# Nanobody design against a HypC-family chaperone

The target is a HypC/HybG/HupF family hydrogenase formation chaperone.

Target sequence: MCLAIPARVVEINGSNAKVDFGGAFRNVNVSLVDAKKDDYVLVHAGYAIQVMDEKEANETLKLWEEMLGK

Starting nanobody, numbered sequentially along the chain: QVQLQESGGGLVQAGGSLRLSCTTSGFTSRIILESWFRQAPGEEREFVGAIFVSAGITYYADSVKGRFTISRDNAKNTFYLQMNSLKTEDTAVYYCAAGTSGYNYDDPKIYWGQGTQVTVSS

Computed backbone of the complex, before any changes:
């Protein structure tokens, strides 16, 4: 099951960024948003589609955990 | 008063289609996720799918991918589960749920409907 999980931006190089999915690092395209280092982004199909702050990211993660887990 | 109300359940033959609706009301916090779960007798509740409200992006359990579709109608405060190519193993009580913003562990972040029965006959 593939869920929308926020990832933290650790590096930005032009239109590409390295993001951290809780220890799993991936490269994503950030050309669709105004993302900065340490922002959280929602990733879909290799693209960052929404920028969120840490509070919004944590709320999203907690909701997924509560809905899907114990 | 927060309420979620499912409708559209019923009896349908295998291979058929059914659309469930979930009408939301009374929310004072932003809804982040809208989702569907199901539970067959003697089994644990199973995730069916969800829509991430702000981005409109949907997610599905592998067992329903390609057959079920979630959509929403902002003007009606309603989201839907379109179920196609139904199988007898889809028989269950279907629940809608909404997750809202907030950090207060004493307040519920997840609100659930009462459920609607879907029965798929062979």
């Amino acid at each position: 099951m593939c869920l929308a999980i926020p990832a933290r931006v650790v590096e930005i190089n032009g239109s590409n960024a390295k993001v951290d999915f809780g220890g799993a690092f991936r490269n994503v395209n950030v050309s669709l948003v105004d993302a900065k280092k340490d922002d959280y982004v929602l990733v879909h199909a290799g693209y960052a589609i929404q920028v969120m702050d840490e509070k919004e990211a944590n709320e999203t993660l907690k909701l997924w955990e509560e809905m899907l887990g114990k | 008063q927060v309420q979620l109300q499912e409708s559209g359940g019923g009896l349908v033959q295998a291979g058929g289609s059914l659309r469930l609706s979930c009408t939301t009301s009374g929310f004072t916090s932003r809804i982040i996720l809208e989702s569907w779960f199901r539970q067959a007798p003697g089994e644990e509740r199973e995730f069916v799918g969800a829509i991430f409200v702000s981005a409109g992006i949907t997610y599905y359990a592998d067992s329903v991918k390609g057959r079920f579709t979630i959509s929403r109608d902002n003007a009606k405060n309603t989201f839907y589960l379109q179920m196609n190519s139904l199988k007898t193993e889809d028989t269950a009580v279907y629940y809608c749920a909404a997750g809202t913003s907030g950090y207060n562990y004493d307040d519920p972040k997840i609100y659930w409907g009462q459920g609607t029965q879907v029965t798929v006959s062979s």

All structures and binding outcomes here are predictions, with no measurements behind them.

## CDR1, CDR3 and the target's C-terminal helix

The first variant, L33V, shortens a binder CDR1 leucine that rests against target L63, W64 and M67. Predicted affinity is lower than for the starting design, which remains the incumbent, or best design so far. The variant cannot be placed reliably on the target, but valine may be too short to reach this hydrophobic patch.

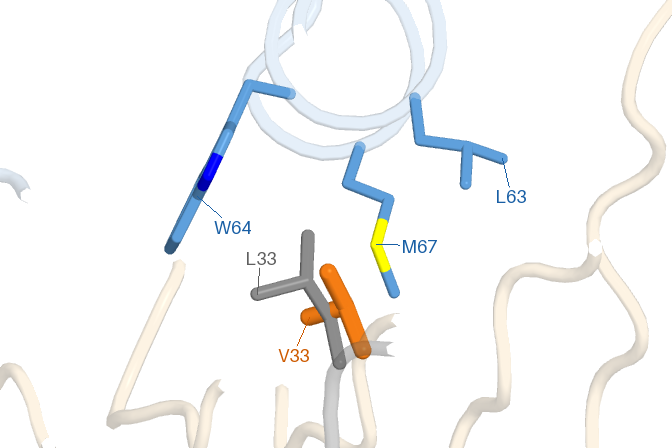
L33V beside target L63, W64 and M67, with the old side chain gray, the new one orange and target residues blue. The close-ups each come from a single predicted structure, whose polar contacts are dashed; only those that persist from model to model count as bonds in the text.

Next door, I32Y replaces an isoleucine touching target L63 with a large aromatic residue. The calculation disfavors it. No dependable binding geometry emerges, so crowding of the helix by the ring is only a possibility.

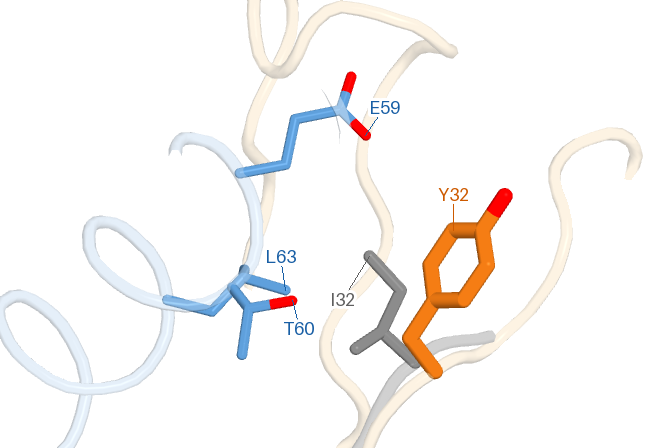
I32Y near target E59, T60 and L63.

Y103F+I110M alters CDR3, where Y103 grazes target K55 and E59 and I110 lies against target E66 and M67. The modelled interface deteriorates and its arrangement becomes uncertain. Either the lost hydroxyl or the longer, more flexible methionine could be responsible.

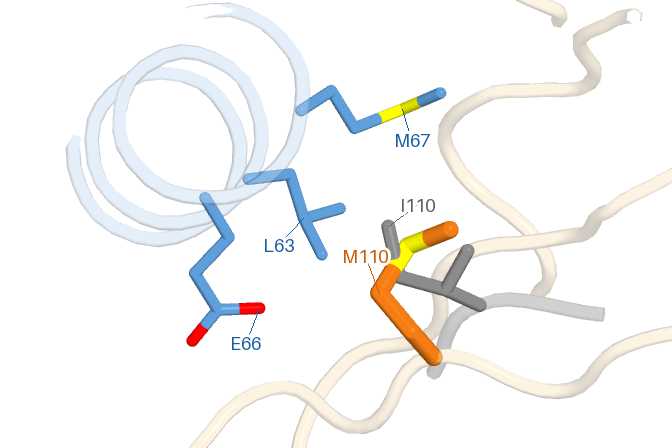
I110M with target L63, E66 and M67.

Y103W enlarges the ring that skims target K55 and E59. Predicted affinity falls. The new contacts are unresolved, and the old ones are too slight to explain the loss.

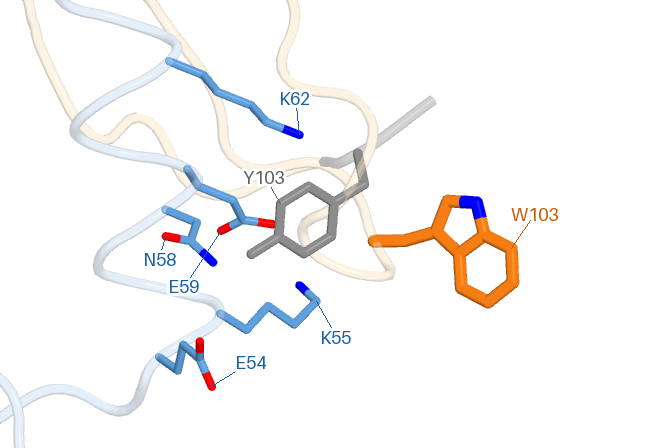
Y103W near target K55, N58, E59 and K62.

K109Y exchanges a CDR3 lysine, in marginal contact with target L63, for an aromatic residue. This variant is disfavored. It has no trustworthy placement, so nothing shows that the ring can exploit the nearby leucine.

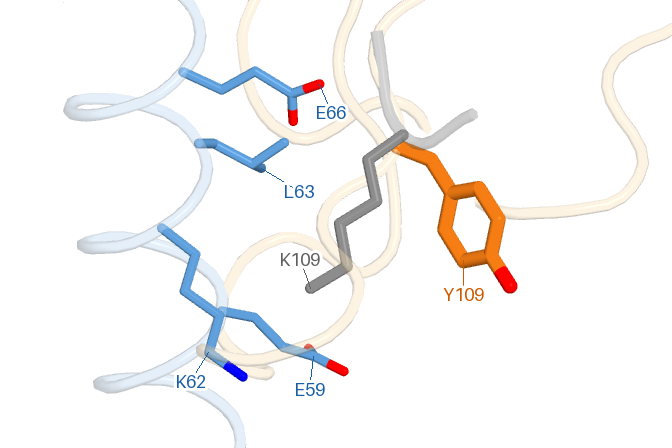
K109Y with target E59, K62, L63 and E66.

L33T+Y103R puts a small polar residue where leucine meets target L63, W64 and M67, and a positive charge where tyrosine brushes target K55 and E59. Predicted affinity is lower, and the complex is poorly defined. Lost hydrophobic contact is a plausible cause, although this pair alone cannot assign blame.

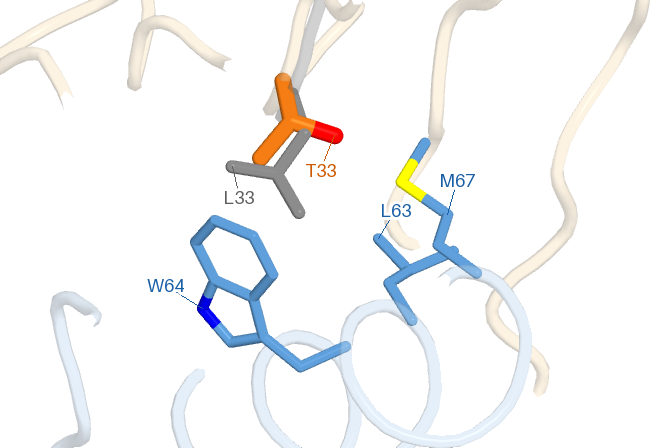
L33T facing target L63, W64 and M67.

I32T+T100V changes two binder residues around target L63, which I32 contacts firmly and T100 only faintly. The calculation disfavors the pair and settles on no clear orientation. A more hydrophobic position 100 perhaps cannot compensate for a smaller, more polar position 32, but neither mutation is tested alone.

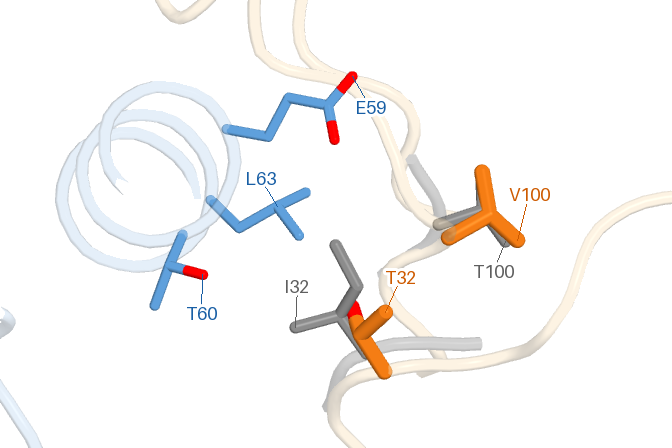
I32T+T100V near target E59, T60 and L63.

Y103R now appears by itself, replacing the tyrosine at the fringe of target K55 and E59. Predicted affinity is essentially unchanged, and the incumbent stays. The arginine makes no lasting target contact, while binder F52 gains contacts with target A4 and T60. This tolerance suggests that L33T causes the loss in L33T+Y103R.

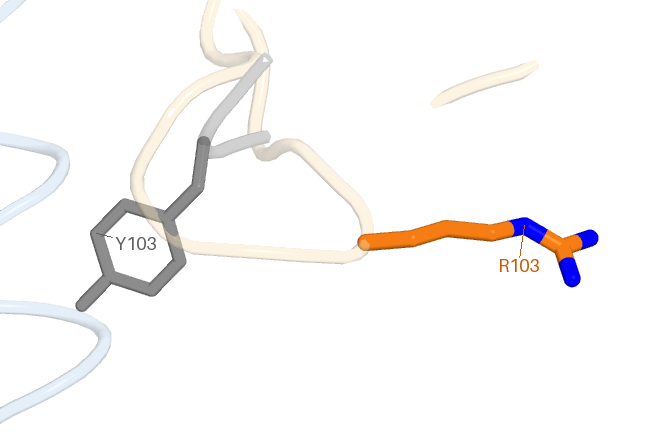
Y103R, with no target residue close enough to be drawn.

L33H+Y105F replaces the leucine against target L63, W64 and M67, along with a CDR3 tyrosine that has no persistent target partner. The modelled interface deteriorates, leaving no reliable contacts to inspect. Polar histidine on a hydrophobic patch is the likelier cause, though Y105F could affect the loop indirectly.

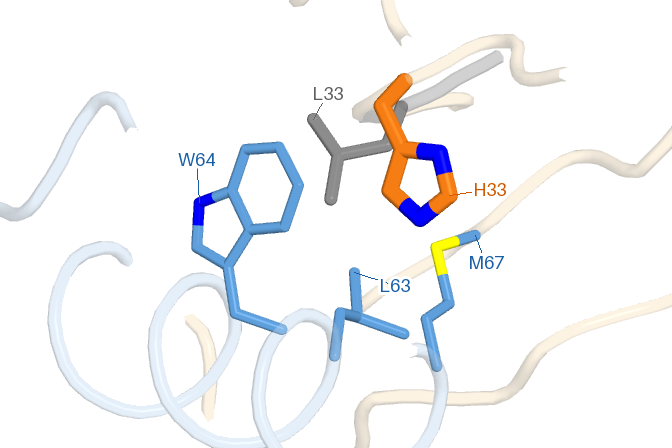
L33H beside target L63, W64 and M67.

I32Q offers target L63 an amide in place of the isoleucine's hydrocarbon. Predicted affinity drops. The binding mode is uncertain, but the result fits a need for a nonpolar partner here.

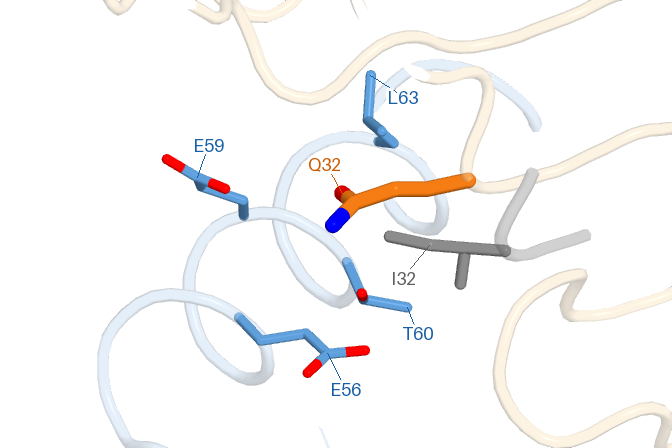
I32Q with target E56, E59, T60 and L63.

K109D reverses the charge of the lysine that just reaches target L63. It is disfavored by the calculation, with no well-defined complex. Aspartate might be repelled by the helix's glutamates, but neutral tyrosine also loses, so the lysine itself may contribute through its charge or by supporting the loop.

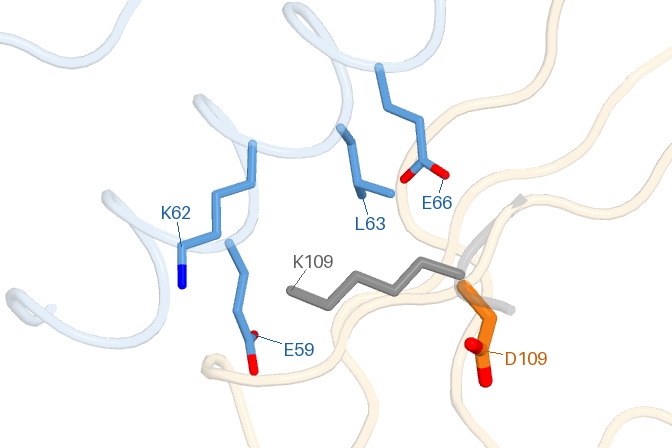
K109D near target E59, K62, L63 and E66.

L33F keeps the residue facing target L63, W64 and M67 hydrophobic while making it larger. Predicted affinity is lower, and the placement is doubtful. Since valine loses too, shape seems to matter here as well as hydrophobicity.

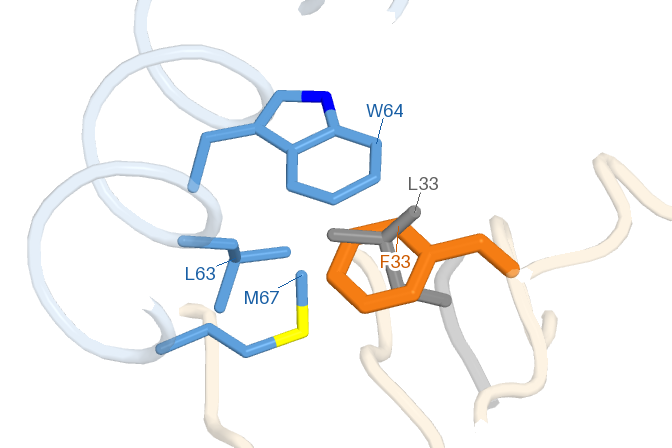
L33F facing target L63, W64 and M67.

## CDR2, the target's strands and the adjoining helix

L33M+I57N puts an unbranched chain at that same helix site and a polar amide in CDR2, where I57 leans on target strand residues H44 and I49. The calculation disfavors the combination and yields no credible geometry. Two packing sites change at once, so methionine cannot be judged separately.

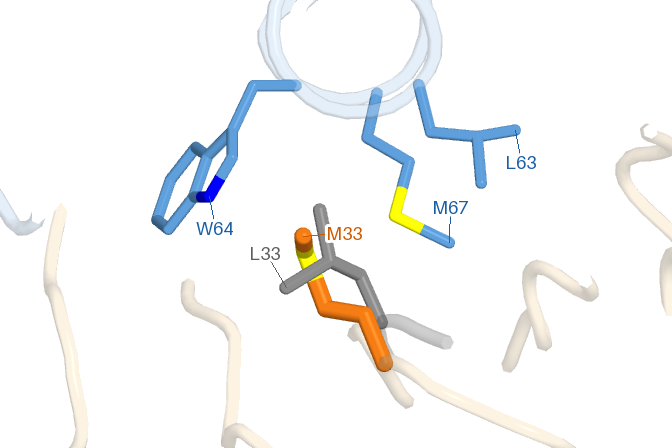
L33M with target L63, W64 and M67.

I110V trims one carbon from the residue lying against target E66 and M67. Predicted affinity is higher, and this variant becomes the incumbent. Valine keeps both contacts and adds target L63. Elsewhere, binder F52 gains target A4 and T60, and framework W112 reaches target M67. The hydrogen bond from binder S54 to target Q50 disappears, as does the contact of binder Y59 with target C2. Such scattered changes suggest that the smaller side chain lets the nanobody settle differently against the helix.

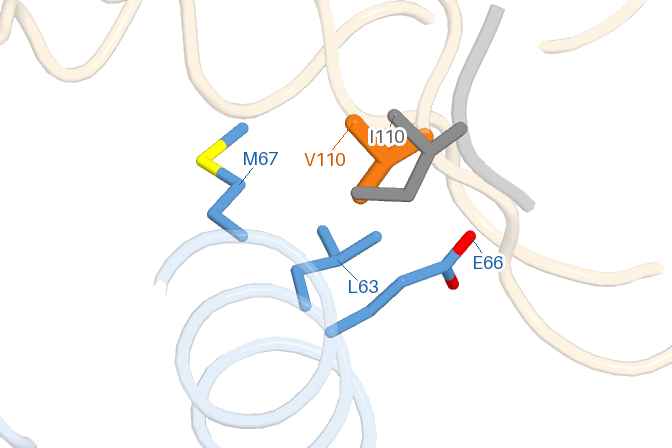
I110V beside target L63, E66 and M67.

With V110 carried forward, I57R+S101K adds two positive charges, replacing the isoleucine against target H44 and I49 and a CDR3 serine hydrogen-bonded to target E59. The modelled interface deteriorates. R57 still touches target I49 and hydrogen-bonds to its backbone, but loses H44. K101 forms a salt bridge with target E59 while approaching the like charge of target K55. Binder A50 also loses target W64, and binder F52 loses target A4. Repulsion and lost packing probably outweigh the new polar interactions, though each mutation's share is unknown.

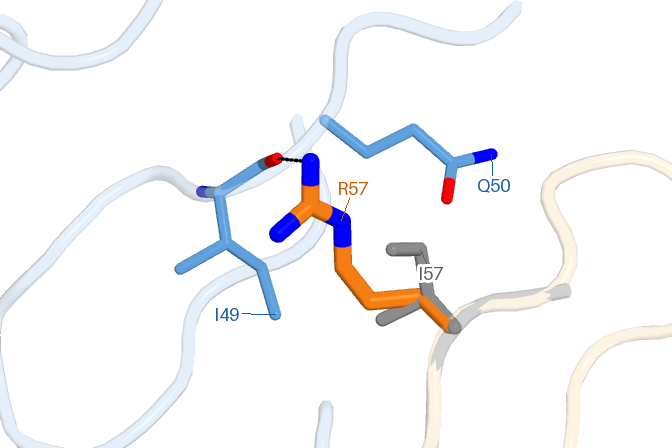
I57R with target I49 and Q50.

I32L, also made on the I110V incumbent, moves the branch point of the side chain touching target L63. Predicted affinity holds about level, so isoleucine is retained. Leucine makes the same contact, suggesting that an aliphatic residue of this size suffices.

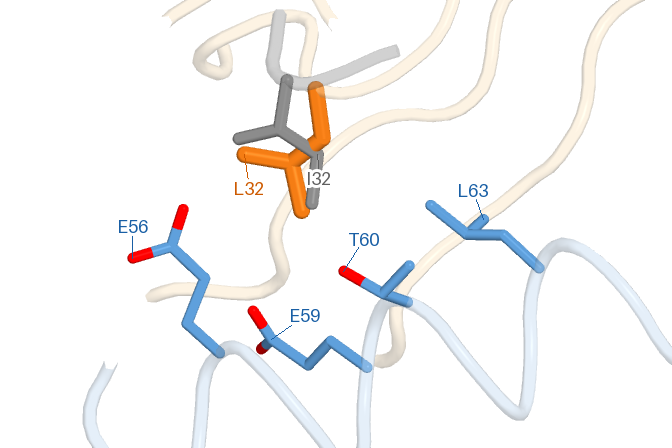
I32L near target E56, E59, T60 and L63.

F52Y+A98L adds a hydroxyl to the CDR2 ring nestled among target A4, L42, T60 and W64, and enlarges a CDR3 alanine that scarcely reaches target M67. Predicted affinity is much higher, and both mutations pass into the new incumbent. Y52 stays against target L42 and T60 while hydrogen-bonding to the target's A4 backbone and to W64. L98 has no stable target contact, and binder L33 loses target M67. The tyrosine plausibly supplies the gain by adding polar bonds to an existing hydrophobic fit, but it is not tested alone, and L98 could help by shaping the binder.

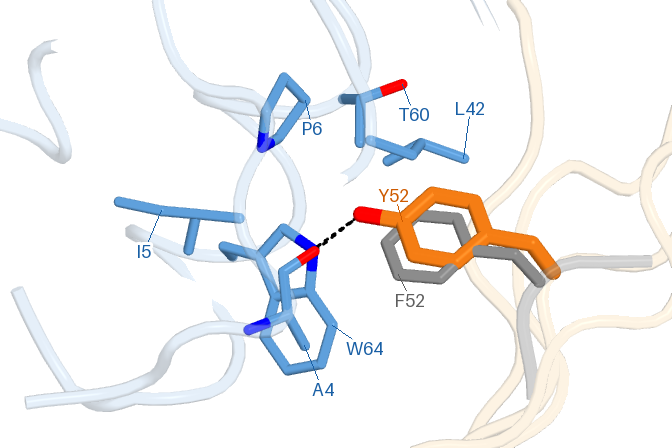
F52Y among target A4, I5, P6, L42, T60 and W64.

## The whole interface

The best design overall is F52Y+A98L+I110V. Its interface is modelled with confidence, and its predicted affinity is far higher than that of the starting nanobody.

Final sequence: QVQLQESGGGLVQAGGSLRLSCTTSGFTSRIILESWFRQAPGEEREFVGAIYVSAGITYYADSVKGRFTISRDNAKNTFYLQMNSLKTEDTAVYYCALGTSGYNYDDPKVYWGQGTQVTVSS

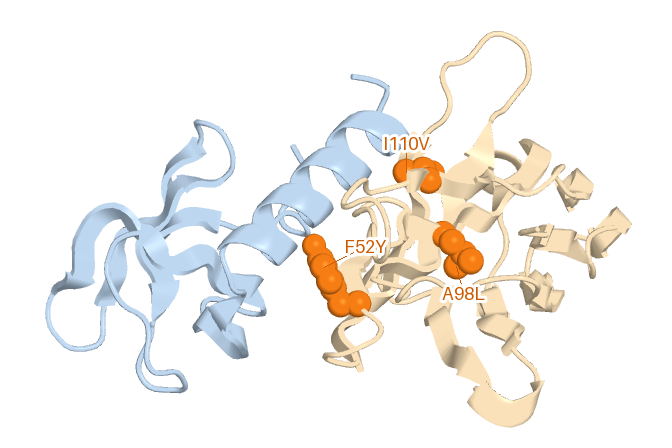
The final complex, with the target pale blue, the binder pale orange and side chains that differ from the start as orange spheres.

The predictions favor close hydrophobic coverage of target helix residues L63, W64, M67 and L68. On the binder, that means isoleucine or leucine at 32, leucine at 33 and valine at 110. Binder F37, F47, A50, P108 and W112 complete this surface, and R30 forms a salt bridge with target E56, although none of these is varied.

Toward the target's strands and N-terminal loop, the favored design has tyrosine at 52, introduced together with L98, for both packing and hydrogen bonding. It retains hydrophobic I57 against target H44 and I49, and Y59, which hydrogen-bonds to the backbone of target V43.

The calculations argue against smaller or aromatic residues at binder position 33, and probably polar ones too. They also disfavor tyrosine or glutamine at 32, tryptophan at 103, tyrosine or aspartate in place of K109, and added charges that come with lost packing or a like-charged neighbor.